The target is the cobalamin (vitamin B12) biosynthesis protein CbiG from Acetobacter.

Target sequence: MEAMPVMITVAGLGWNHSATPEQAMRVLRIAMQTYSIQKISRLAVPDFKKAEWLAELAHAFQAELVAVPKPVLIQMQPLCLTHSDIVAEATRGASSIAEACALAVAGHGRVLYGARQVQGGVTCALAKGEGL

Starting minibinder sequence: SNMTKEEKFKLYKELLELSLKLLEKGKSIKYLISGIAITFEQAKKNGFDDLIEKHKKKLVKVLEKLKIPNKDEIIKAIDESLAAQ

Nothing here is measured in a laboratory: structures and outcomes alike are computational predictions.

In round 1, the binder mutation N2F probably makes no difference to predicted binding. Neither the polar nor the aromatic residue in this N-terminal loop yields a reliable placement on the target, and the starting design remains the template.

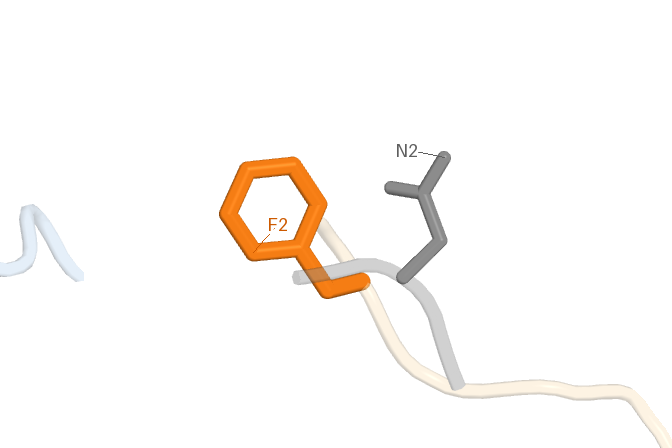
Close-up of N2F, with the old side chain gray and the new one orange; target residues, otherwise blue, are too distant to appear. Only one of the repeated predictions is pictured each time, with dashes for its possible hydrogen bonds; the text follows the consensus of the predictions, so the two can differ.

When it comes to L15N and Y31E in round 2, predicted binding gets worse. A leucine in helix 1 turns polar and a tyrosine in helix 2 turns acidic, but no dependable contacts explain the loss.

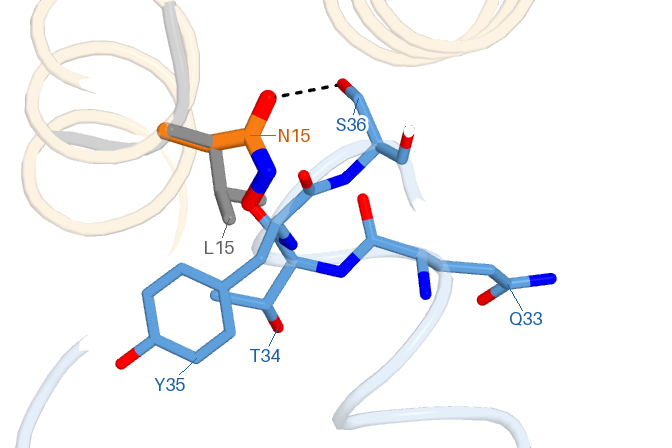
L15N, with target residues Q33, T34, Y35 and S36.

Following L15Y and K30F in round 3, the binder is expected to bind less tightly. Adding an aromatic ring to each of the first two helices leaves its position unresolved.

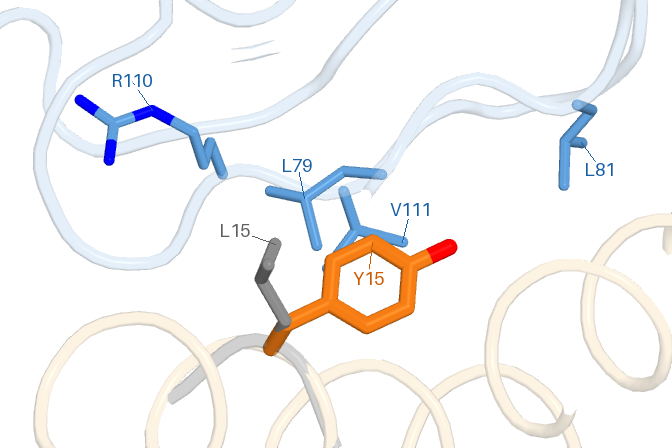
L15Y, with target residues L79, L81, R110 and V111.

In round 4, L15T with Y31H probably impairs modelled binding. Both side chains become smaller and more polar, again without a trustworthy interface to interpret.

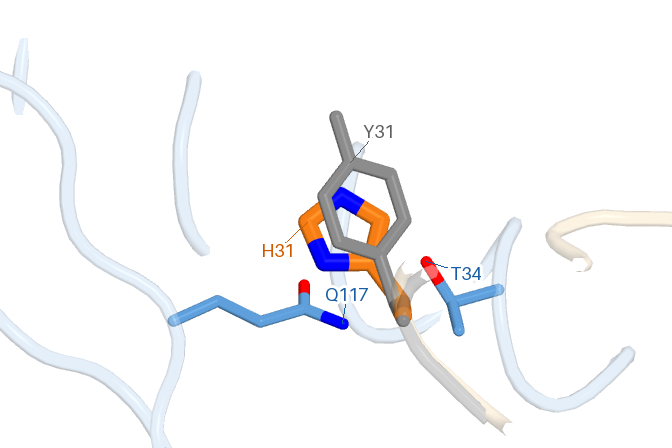
Y31H, with target residues T34 and Q117.

As for L22N and S28H in round 5, predicted binding weakens. Helix 1 loses a hydrophobic side chain and the following loop gains a ring, while the docking stays uncertain.

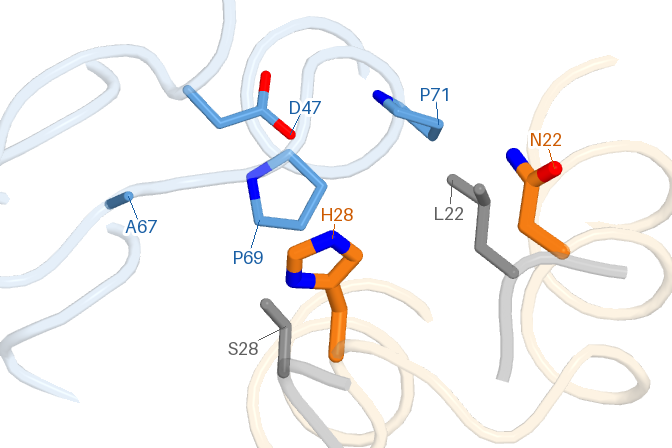
S28H and L22N, with target residues D47, A67, P69 and P71.

After T39Y in round 6, the binder is expected to hold the target less tightly. A small hydroxyl-bearing residue in helix 2 becomes a bulky one, with no partner assignable to either.

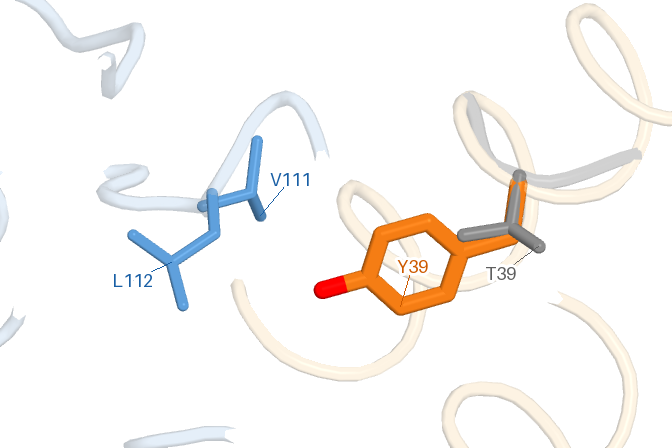
T39Y, with target residues V111 and L112.

In round 7, S1A with G35R is predicted to impair binding. The N-terminus loses a hydroxyl and helix 2 gains a long cationic side chain, but the unsettled complex offers no explanation.

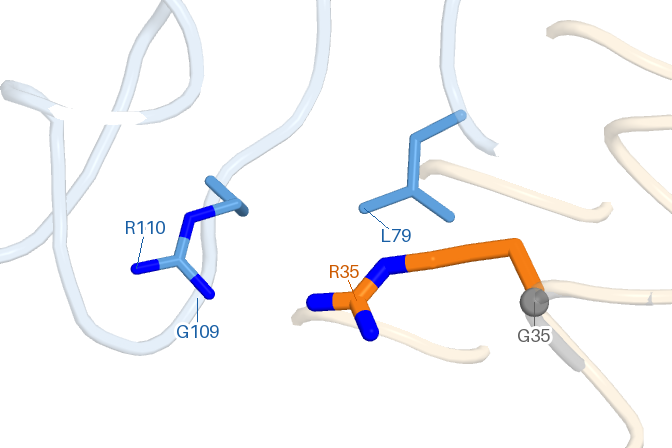
G35R, with target residues L79, G109 and R110.

With S28E and I36T in round 8, computed binding gets worse. An acidic loop residue and a less hydrophobic helix 2 produce no convincing binding mode.

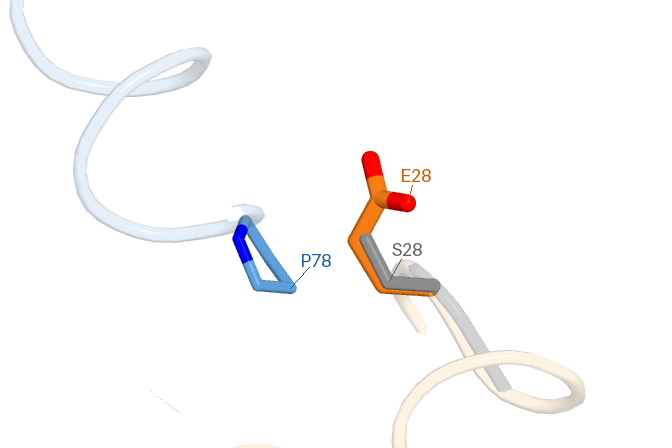
S28E, with target residue P78.

Following G35Y in round 9, the binder is predicted to bind more weakly. The ring added to helix 2 has no reliable contacts, and the starting design is still the template.

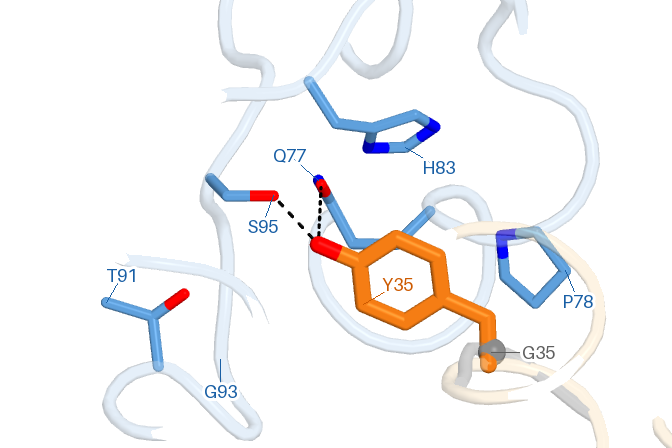
G35Y, with target residues including Q77, P78 and H83.

In round 10, Y31I is predicted to improve binding greatly. Where the tyrosine design has no settled position, the binder now docks with I31 of helix 2 against target V72 and L132. A compact, branched hydrocarbon plausibly fits these aliphatic partners better than a long, hydroxyl-tipped ring. Glutamate and histidine would also suit them poorly, although both were tried only alongside a mutation at binder position 15. Y31I enters the template.

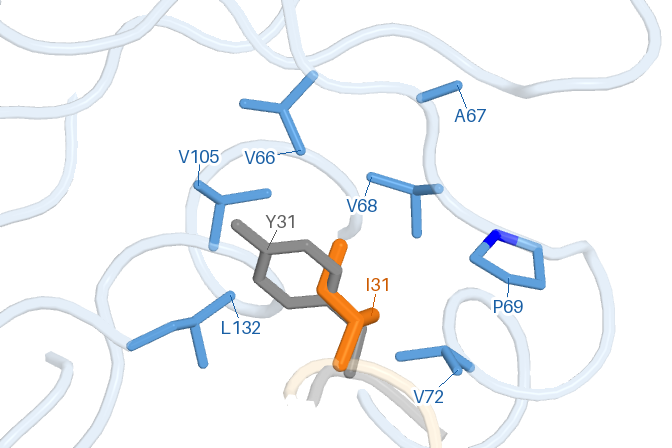
Y31I, with target residues including V68, P69, V72 and L132.

When it comes to S34G and D79E in round 11, predicted binding gets far better. Binder S34, in helix 2, hydrogen bonds to target R110, whereas G34 only grazes target M76 and R110. Removing the side chain may let the helix settle more closely, outweighing the lost bond. Binder position 79, in helix 4, makes no lasting target contact with either acid, so the glycine is the likelier cause, though neither mutation is tested alone. Both are carried forward.

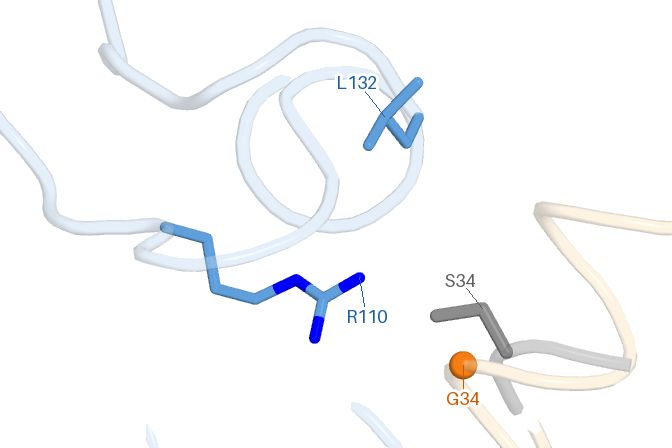
S34G, with target residues R110 and L132.

Following L15S and L18V in round 12, the binder is expected to bind about as tightly as the template. In helix 1, L15 lies against target P71, I74 and Q75, while S15 engages only Q75, through packing and both backbone and side-chain hydrogen bonds. V18 rests on target P71, which L18 merely brushes, and binder L11 now reaches target I74. However, binder G35 and T39 lose their hydrogen bonds to Q75. The glutamine appears to exchange partners for no net gain, and the template is unchanged.

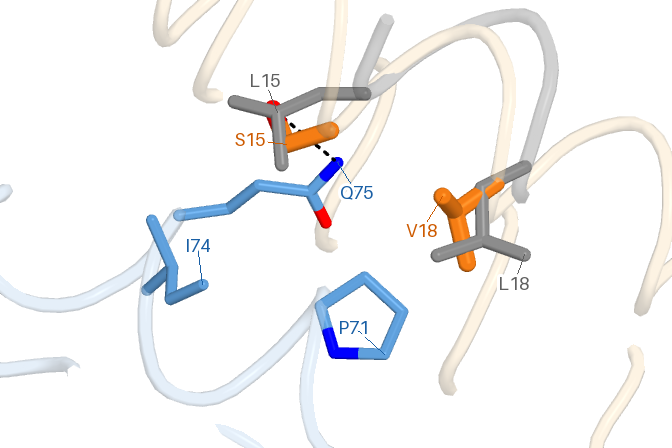
L15S and L18V, with target residues P71, I74 and Q75.

In round 13, I38L is predicted to impair binding severely. Both isomers pack from helix 2 against target M76, so the contacts alone do not explain the loss. One possibility is that this site needs branching next to the backbone, and leucine carries its bulk too far out. The template keeps I38.

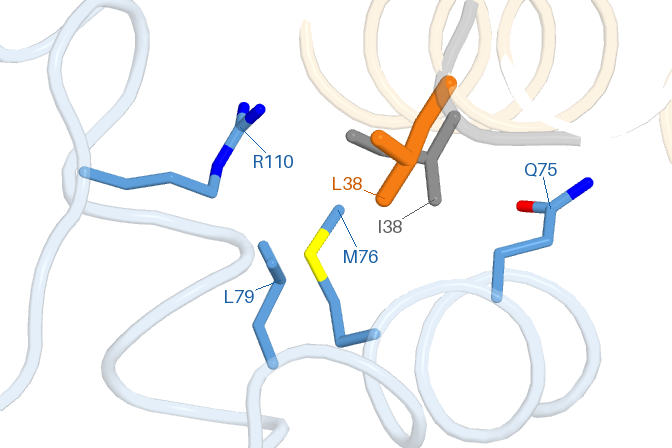
I38L, with target residues Q75, M76, L79 and R110.

As for S19I and K30S in round 14, modelled binding gets far worse. In the template, S19 of helix 1 hydrogen bonds to target Q75 and K30 of helix 2 leans on target L132; the mutant can no longer be placed reliably. Isoleucine cannot form that side-chain bond, and serine lacks lysine's long hydrocarbon stem. Either loss could be responsible, and both mutations are discarded.

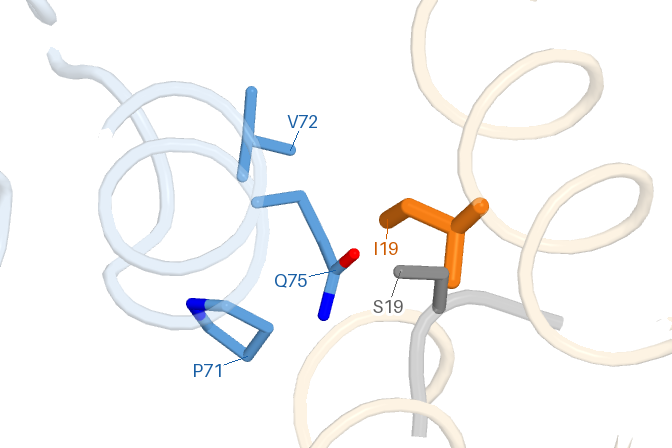
S19I, with target residues P71, V72 and Q75.

After S28V and K30A in round 15, the binder is expected to bind much less tightly. Its loop residue S28 sits against target P69 in the template, but the mutant docks differently, with V28 skimming target H83 and A30 finding no consistent partner in place of L132. This round and the previous one both shorten K30, which suggests that its reach matters without isolating the effect. The template stands.

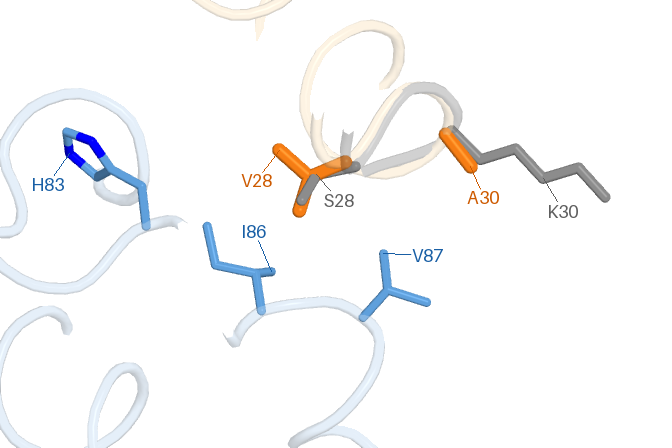
S28V and K30A, with target residues H83, I86 and V87.

In round 16, L18E with I38V is predicted to improve binding. Whereas L18 makes only glancing contact with target P71, E18 packs against it and forms a salt bridge with target R92, using both its methylene groups and its charge. V38 retains the contact with target M76 and adds L79. Valine shares isoleucine's β-branching, consistent with the shape preference inferred from I38L, but the gain cannot be divided between the two mutations. Both are kept.

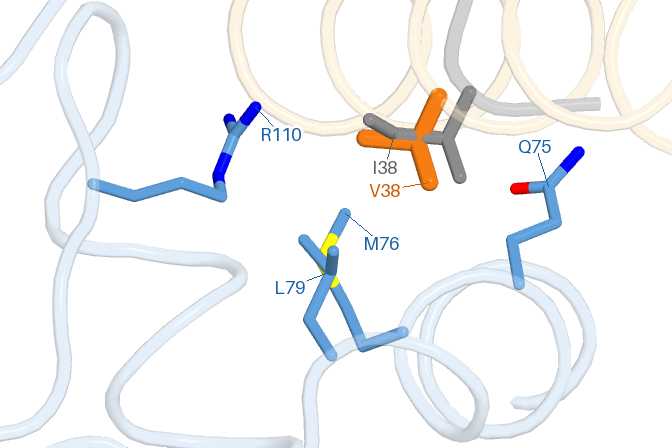
I38V, with target residues Q75, M76, L79 and R110.

The best design overall carries L18E, Y31I, S34G, I38V and D79E. It has a confidently modelled interface and is predicted to bind far better than the starting design.

Final sequence: SNMTKEEKFKLYKELLEESLKLLEKGKSIKILIGGIAVTFEQAKKNGFDDLIEKHKKKLVKVLEKLKIPNKDEIIKAIEESLAAQ

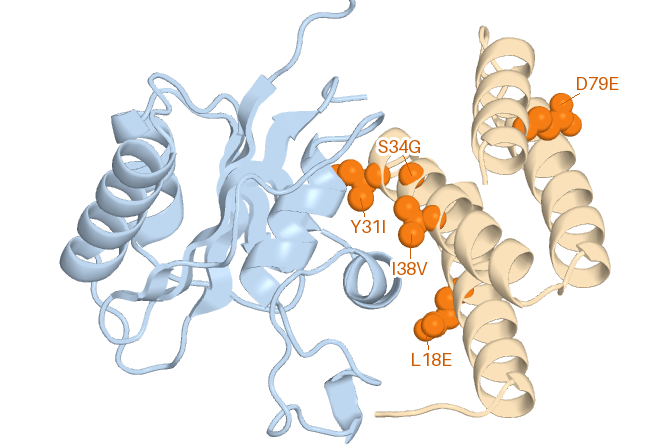
The whole final complex, with the target pale blue, the binder pale orange and side chains that differ from the start as orange spheres.

For this target, the predictions favor a binder whose first two helices and connecting loop cover the largely hydrophobic stretch from target P69 to L79. The clearest preference is for isoleucine at binder position 31, against target V72. A β-branched aliphatic residue suits position 38, over target M76, and glycine appears to suit position 34. Binder L15 and L22 cover target P71, S28 and L32 meet target P69, and the long side chain of K30 reaches target L132. Within this packing, target Q75 is held by hydrogen bonds with binder S19, T39 and the backbone of G35, which argues for small residues there, with hydroxyls at 19 and 39. Glutamate at binder position 18 complements target R92.

The predictions disfavor tyrosine at binder position 31 and leucine at 38. Less conclusively, because the mutations come in pairs, they also discourage shortening K30 or replacing S19 or S28 with hydrophobic residues. New hydrogen bonds to target Q75 bring no evident predicted benefit when they displace those already present.